Designing a nanobody against a cyanobacterial DUF4160 protein

The target was a DUF4160 domain-containing protein from Cyanophyceae.

Target sequence: MPLVLKDQKRNLYVYIYPNDHEPSHVHVFVGRKKSWDQGNIKISLGDNENAPEIIIVDPNIETKLIKEALLLIANNQDLLLEKWRSIHDKKEMDDGGSDG

Starting nanobody, numbered sequentially along the chain: QVQLQESGGGLVQPGGSLRLSCAASGSISRYILIGWYRQAPGKQREPVAISTRDGSTDYAEPVKGRFTISRDNAQNKVYLQMNSLKPEDTAVYYCWLLRRDGGSQSWGQGTQVTVSS

Predicted complex (target, then binder):
Amino acid sequence: MPLVLKDQKRNLYVYIYPNDHEPSHVHVFVGRKKSWDQGNIKISLGDNENAPEIIIVDPNIETKLIKEALLLIANNQDLLLEKWRSIHDKKEMDDGGSDG
Amino acid sequence: QVQLQESGGGLVQPGGSLRLSCAASGSISRYILIGWYRQAPGKQREPVAISTRDGSTDYAEPVKGRFTISRDNAQNKVYLQMNSLKPEDTAVYYCWLLRRDGGSQSWGQGTQVTVSS
């Protein structure tokens, strides 16, 4: 699971999962992810016309951290959209699989 | 659910100030976050100022120290005081509220702020 961005001061860690579907989104964890059921915030990345938006907030995540996560994603929207495309645009990288 | 209406935008000289208001059609006390977003020409819409229900605030870096979000829960209003305005603050500004369950968000229609000599 690639960690794509971190804010150590706020203990926030941002992940893009290769198997996730559109719309483009990230998962923000309080602390590094250590288990699959760890609470997190799912935030859509938006696009050139739309801000990142909260999709789901797991229970017990402090509201202050939700606010800080939104700002972190918004301040890094272009970078995160680029990383999403790099992870999920495998069709443009497929030129026939010549090794096989 | 609630309807939001912004006011207070307009044309202002660099270094000037504006106070934006957002009137909500119902109680804002149920919303876990309140805030202001902006969208400048040719740029993504971005959060500018966000406040929790208990009054914890955070601001985008370009506006820290110049902008102040506040609220009046009794009148269901949200405000943005904008000081020391710069041409790069020119944008449509949107009032925004978030409920925790299902990520439900309410948006205003926006108010234009233009900072020009």

Every structure and outcome described here was computed, and none was measured at the bench.

The first variant carried R100S in the binder's CDR3, and it ranked lower than the starting design. The replacement exchanged a long, positively charged side chain for a small hydroxyl-bearing one. Neither nanobody could be placed reliably on the target, so no contacts explained the difference. The starting design remained the incumbent, the best design so far.

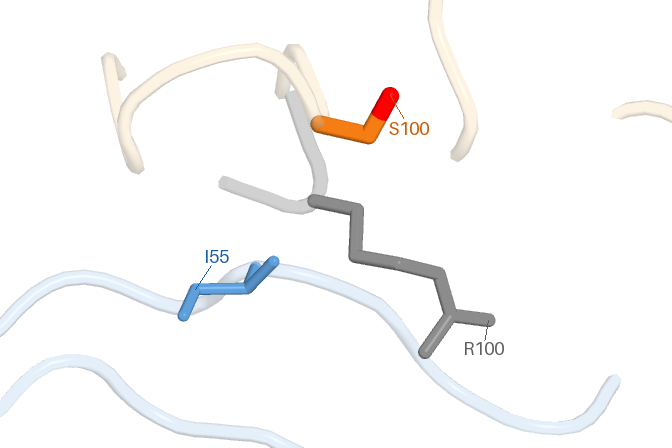
R100S near target Ile55, with the old binder laid onto the new pose; in the close-ups the old side chain is gray, the new one orange and the target's residues blue. Each close-up shows one of several predicted models, with close polar atoms joined by dashes; the text counts only contacts that most of the models share.

Y59V in CDR2, together with G103L in CDR3, was predicted to impair binding. An aromatic ring gave way to a small branched group, and a flexible glycine to a hydrophobic leucine. The binding mode remained uncertain, and the effects of the two replacements could not be separated.

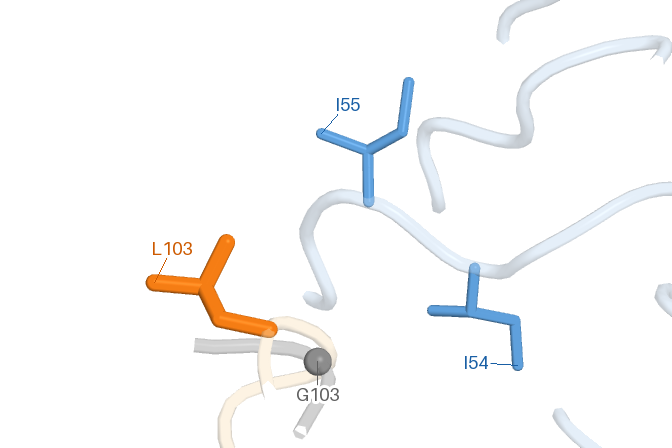
G103L with target Ile54 and Ile55.

With I32L in CDR1, computed binding went down. Leucine has the same size as isoleucine but branches one carbon farther from the backbone. Without a dependable pose, this change of shape could not be tied to any contact.

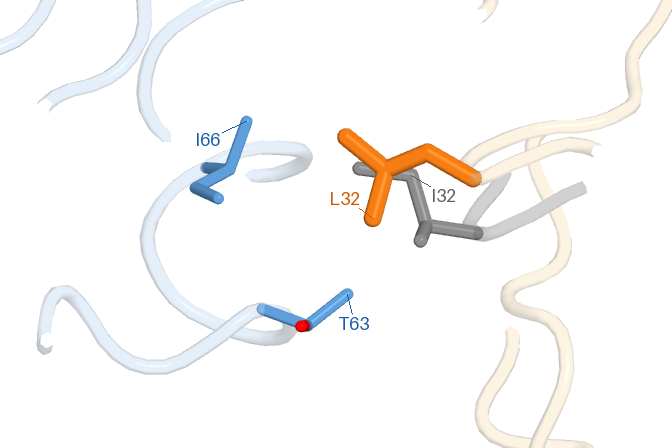
I32L with target Thr63 and Ile66.

The CDR2 replacement T52Y ranked below the incumbent. It kept a hydroxyl group but set it at the end of a large aromatic ring. The nanobody still found no settled position on the target, and the reason for the decline was unclear.

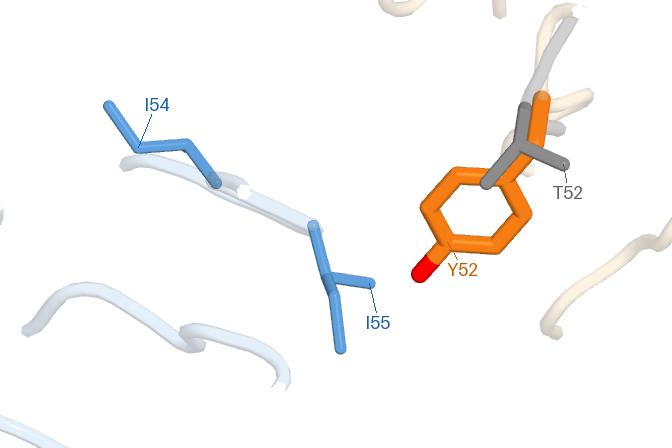
T52Y near target Ile54 and Ile55, with the old binder laid onto the new pose.

Pairing D58N in CDR2 with G103I in CDR3 was predicted to be damaging. Removing a negative charge from one loop and adding a hydrophobic side chain to another left the complex as poorly defined as before.

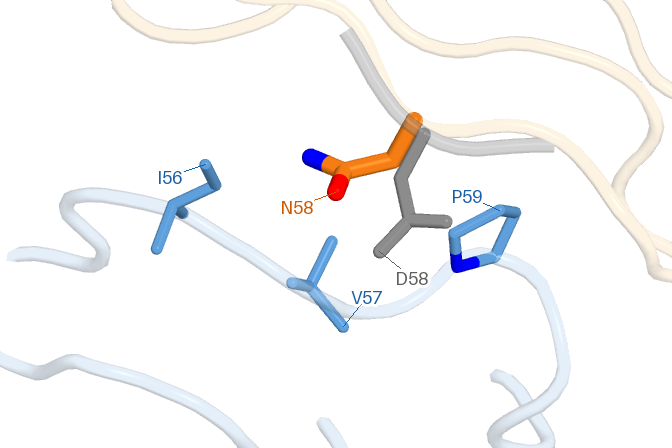
D58N near target Ile56, Val57 and Pro59, with the old binder laid onto the new pose.

A variant with L33P in CDR1 and L98P in CDR3 ranked lower. Proline restricts the backbone and lacks an amide hydrogen, so either replacement might have distorted its loop, although no trustworthy complex was available to show this. The starting design was still the incumbent.

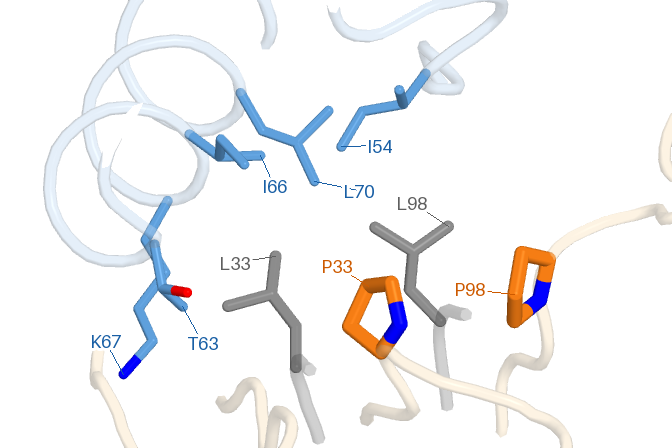
L33P and L98P with target Ile54, Thr63, Ile66, Lys67 and Leu70.

The next variant combined S56D and D58S in CDR2 with G103L and Q105R in CDR3, and computed binding rose sharply. A well-defined pose appeared. Against a target helix, the binder's Asp56 packed on Lys64 and Lys67 and formed a salt bridge with Lys67, while the binder's Ser58 touched and hydrogen-bonded to the same lysine. Along a target strand, the binder's Leu103 rested on Ile54, Ile55 and Ile56, and its Arg105 formed a salt bridge with Glu53.

The chemistry was complementary at both sites, with an acid facing lysines, a leucine facing isoleucines and an arginine facing a glutamate. No single replacement could take the credit, and G103L had already appeared in a variant that ranked lower. All four were carried forward in the new incumbent.

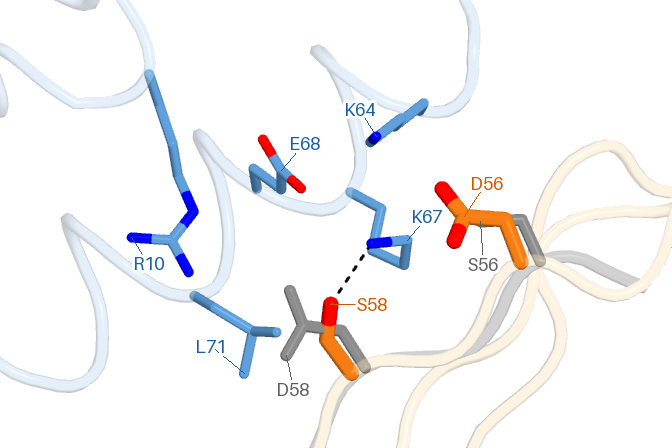
D58S and S56D with target Arg10, Lys64, Lys67, Glu68 and Leu71.

When I32L was tried in this new background, it was predicted to impair binding severely. The binder's Ile32 had only grazed Thr63 and Ile66 of the target helix, whereas Leu32 packed against both. At the same time, the binder's Leu103 lost its contacts with target Ile54, Ile55 and Ile56. Closer packing in CDR1 may therefore have shifted the nanobody at the expense of CDR3. Ile32 was retained, having now outranked leucine in two backgrounds.

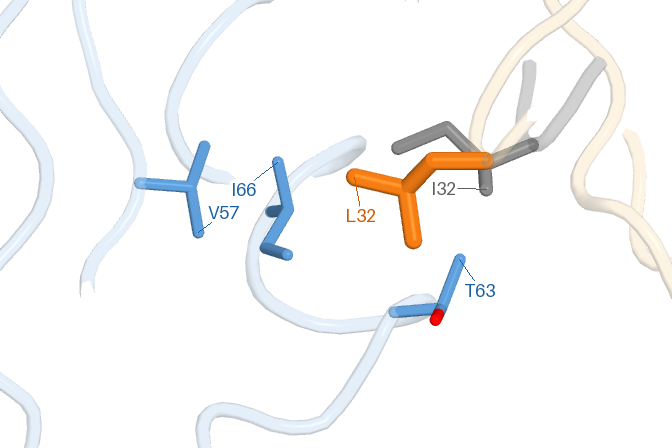
I32L with target Val57, Thr63 and Ile66.

T52N and Y59N, both in CDR2, were together predicted to be advantageous. The binder's Thr52 had packed against target Thr63 and Lys67. Asn52 gave up the lysine contact but kept the packing on Thr63 and added a hydrogen bond to it, as suits an amide beside a polar residue. Binder position 59 made no consistent contact as either tyrosine or asparagine, and the framework residue Gln44 lost its contact with target Asn48. The new hydrogen bond was a plausible source of the gain, although T52N was not tested alone. This variant became the incumbent.

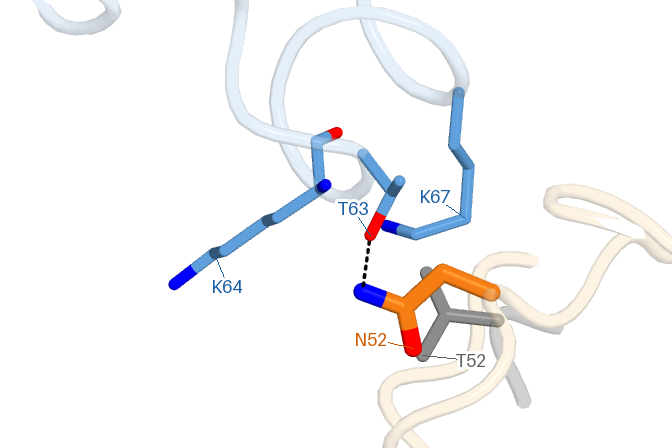
T52N with target Thr63, Lys64 and Lys67.

Computed binding fell steeply with S58I in CDR2 and R105K in CDR3, and the pose became unreliable. In the incumbent, the binder's Ser58 hydrogen-bonded to target Lys67 and Glu68, which an isoleucine side chain cannot do. Its Arg105 combined the salt bridge to target Glu53 with a hydrogen bond to the backbone of Ile54. Lysine preserved the charge but lacked the broad guanidinium group that can engage several partners at once. Either change could have been responsible.

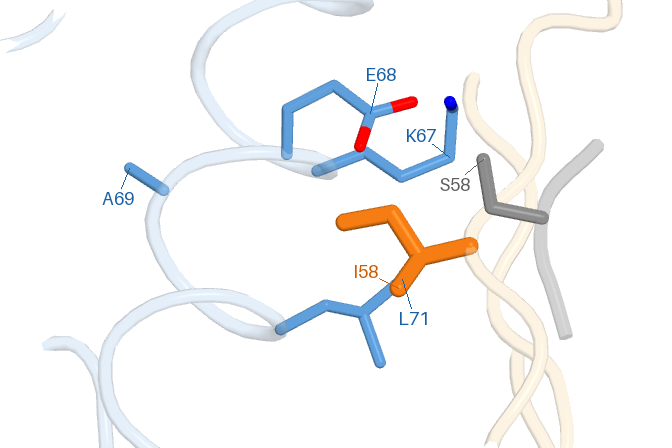
S58I near target Lys67, Glu68, Ala69 and Leu71, with the variant laid onto the earlier design's pose.

The variant carrying L33Y in CDR1 and R100I in CDR3 ranked far lower and had no dependable pose. The binder's Leu33 had packed against target Ile66 and Lys67, where a larger, more polar tyrosine might not have fitted. Its Arg100 had touched target Pro59 and hydrogen-bonded to the backbone of Asp58, Pro59 and Ile61. Isoleucine has neither the reach nor the side-chain donors to do the same, but its effect could not be distinguished from that of the tyrosine.

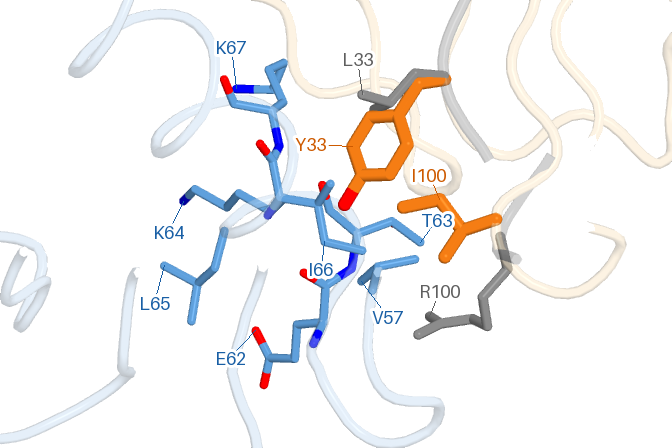
R100I and L33Y near target Val57 and the stretch from Glu62 to Lys67, with the variant laid onto the earlier design's pose.

R105Q, which restored the original CDR3 residue, was predicted to be highly damaging. This replacement alone was enough to leave the binding mode uncertain. Glutamine can donate hydrogen bonds, but it is shorter than arginine and uncharged, so it could not reproduce the salt bridge with target Glu53. That bridge, together with the bond to the backbone of target Ile54, probably anchored CDR3 to the strand. Arg105 stayed in the incumbent.

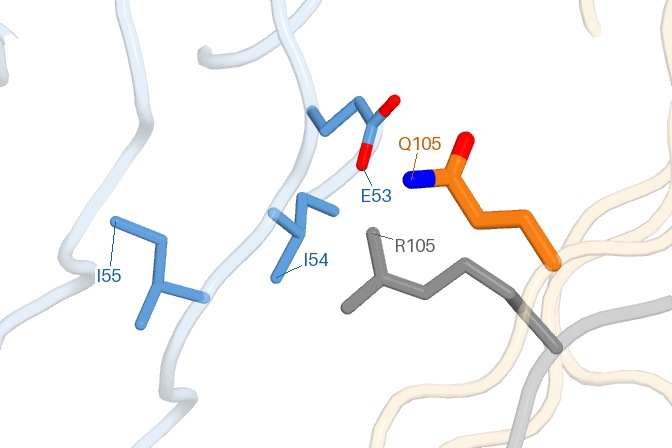
R105Q with target Glu53, Ile54 and Ile55.

Introducing N52I, D56L and T57I in CDR2 along with R100S in CDR3 drove computed binding far down, and no clear pose remained. The binder's Asn52 had hydrogen-bonded to target Thr63, and its Asp56 had formed salt bridges with Lys64 and Lys67, despite lying near the like-charged Glu68. Its Thr57 had merely brushed Lys67. Hydrophobic side chains were probably a poor match for this polar part of the helix. Serine at binder position 100 was also likely too short to reach the target backbone that arginine had contacted.

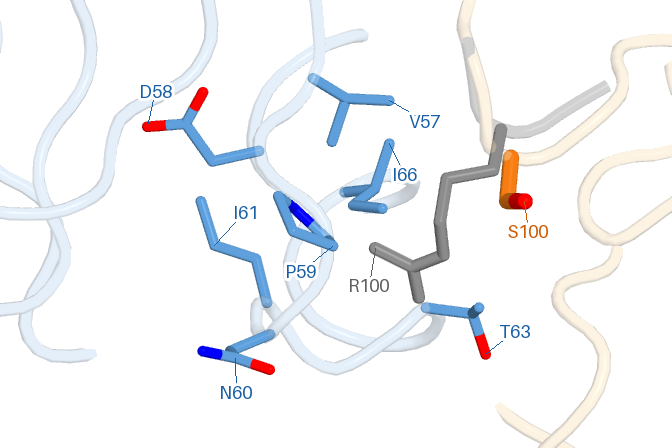
R100S near target Val57 to Ile61, Thr63 and Ile66, with the variant laid onto the earlier design's pose.

I50L and R53Y in CDR2, combined with R100V and R105L in CDR3, ranked far below the incumbent. Again the nanobody could not be placed with confidence. Its Ile50 had packed on target Lys67, Leu70 and Leu71, while its Arg53 had made only glancing contact with Thr63. Valine and leucine could supply none of the side-chain polar bonds made by the CDR3 arginines. Given the result with R105Q, losing Arg105 might have sufficed, so the variant revealed little about the other positions.

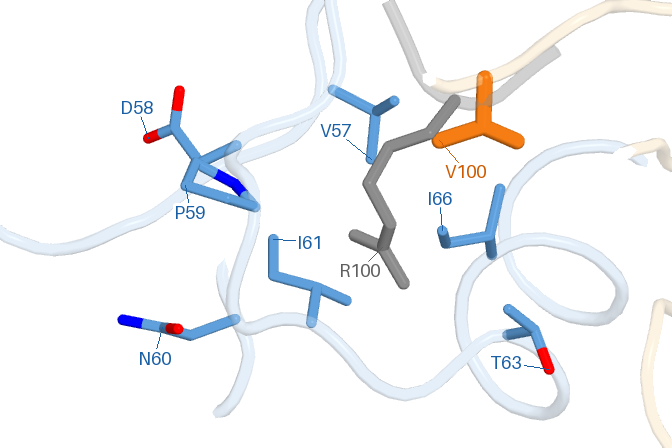
R100V near target Val57 to Ile61, Thr63 and Ile66, with the variant laid onto the earlier design's pose.

A large drop in computed binding followed I32G in CDR1, D56L and S58D in CDR2, and L98F in CDR3, and the pose was no longer well defined. In the incumbent, the binder's Ile32 packed on target Thr63 and its Leu98 on target Ile54. Glycine removed the first side chain, and phenylalanine enlarged the second. The variant also moved an acid from binder position 56, where it paired with the target's lysines, to position 58, where target Glu68 might have repelled it. The individual contributions were unresolved.

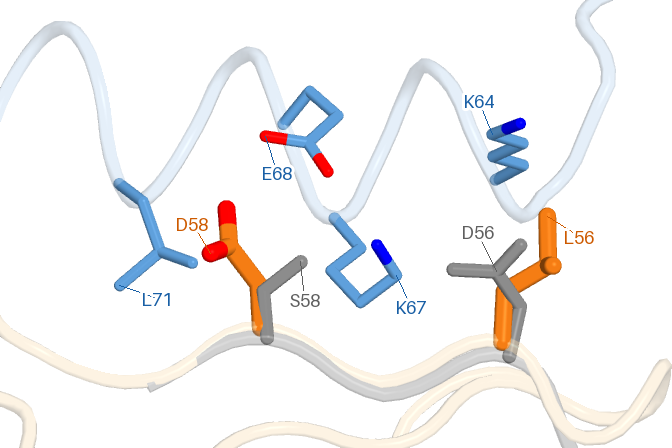
S58D and D56L near target Lys64, Lys67, Glu68 and Leu71, with the variant laid onto the earlier design's pose.

On its own, the CDR2 replacement I50F was predicted to impair binding greatly. Phe50 packed on the same target residues as Ile50 had, namely Lys67, Leu70 and Leu71, but contacts changed elsewhere. The binder's Asp56 moved away from target Glu68 and lost its salt bridge to target Lys64, and the binder's Arg100 lost its hydrogen bond to the backbone of Pro59. The binder's own Lys64 also came close to the like-charged target Arg10. The bulkier ring may have displaced the nanobody enough to disturb these surrounding polar interactions.

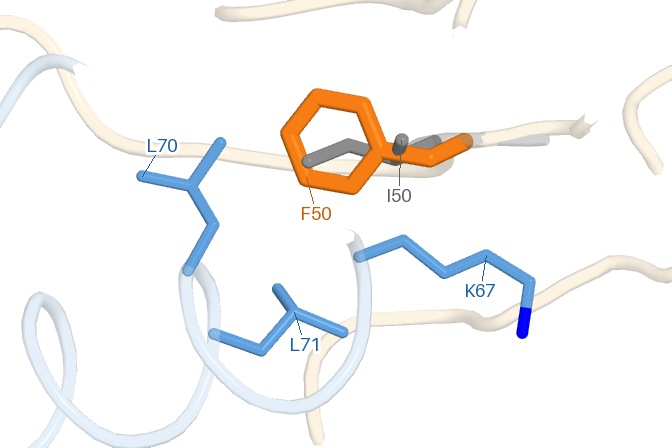
I50F with target Lys67, Leu70 and Leu71.

S58W in CDR2 ranked much lower, leaving no reliable pose. The binder's small Ser58 had fitted against target Lys67 while hydrogen-bonding to it and to Glu68. Tryptophan removed the hydroxyl and probably crowded the helix. Together with the variants containing isoleucine or aspartate here, this suggested a preference for a small, neutral, polar side chain.

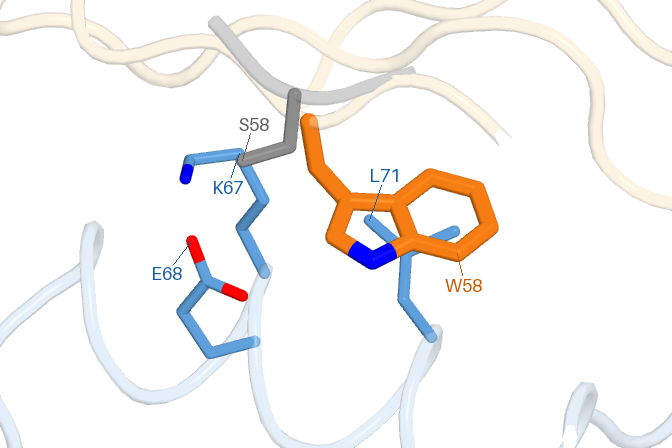
S58W near target Lys67, Glu68 and Leu71, with the variant laid onto the earlier design's pose.

G102P in CDR3 was predicted to improve binding. The binder's Gly102 had lightly touched target Ile54 and Ile55, whereas Pro102 made no steady contact. Nearby, the binder's Arg100 lost its packing on target Pro59 and its hydrogen bonds to the backbone of Asp58 and Pro59, keeping the bond to Ile61. The contacts thus did not explain the gain, although proline may have stiffened the loop in a useful shape. The replacement was carried forward.

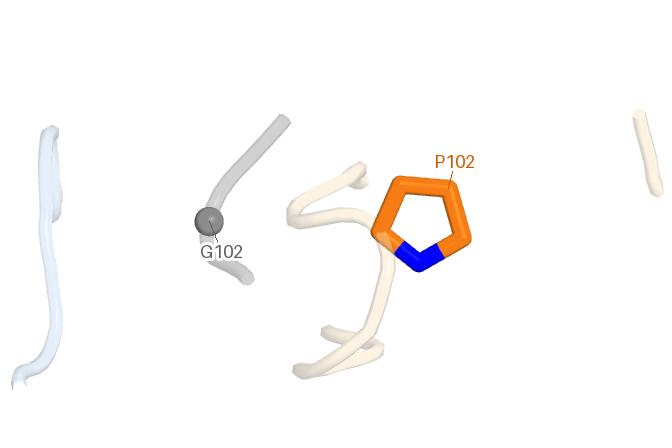
G102P, with the old binder laid onto the new pose and no target residue close enough to be drawn.

This variant was the best overall. It carried T52N, S56D, D58S, Y59N, G102P, G103L and Q105R, ranked far above the starting design and had a confidently predicted interface.

Final sequence: QVQLQESGGGLVQPGGSLRLSCAASGSISRYILIGWYRQAPGKQREPVAISNRDGDTSNAEPVKGRFTISRDNAQNKVYLQMNSLKPEDTAVYYCWLLRRDPLSRSWGQGTQVTVSS

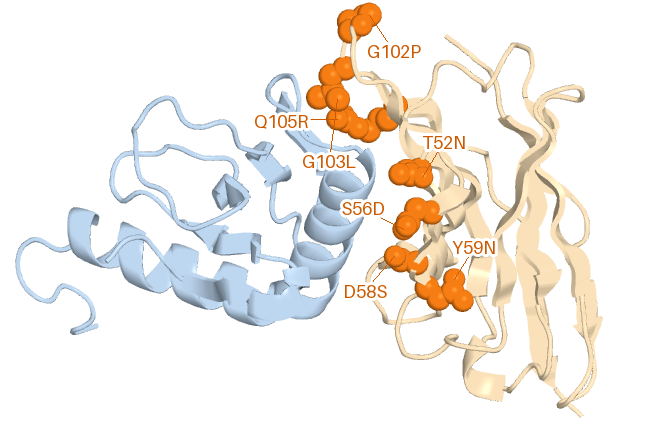
The whole final complex, with the target in pale blue, the binder in pale orange and the side chains that differ from the start as orange spheres.

For this target, the predictions favored a binder that engaged a helix and a strand together. On the strand, the clearest preference was for arginine at binder position 105, paired with target Glu53 and bonded to the backbone of Ile54. The binder's hydrophobic Leu103 covered target Ile54 and Ile55, proline was preferred to glycine at binder position 102, and the binder's Arg100 reached the loop backbone at target Ile61.

On the polar part of the helix, the favored binder residues were an acidic Asp56 facing target Lys64 and Lys67, a small Ser58 bonding to Lys67 and Glu68, and an amide, Asn52, bonding to Thr63. Their support came largely from combined replacements. Aliphatic binder residues supplied packing, with Ile32 on target Thr63, Leu33 on Ile66 and Lys67, and Ile50 on Lys67, Leu70 and Leu71. The binder's unchanged Tyr37, Gln44, Pro47 and Trp96 completed the interface but were not tested.

The predictions argued against bulky aromatics at binder positions 50 and 58, leucine at position 32, and loss of the arginine at position 105. Variants that placed hydrophobic side chains at the polar positions 52, 56, 58 or 100 also ranked lower, and extra packing at one site was a poor trade when contacts elsewhere were lost.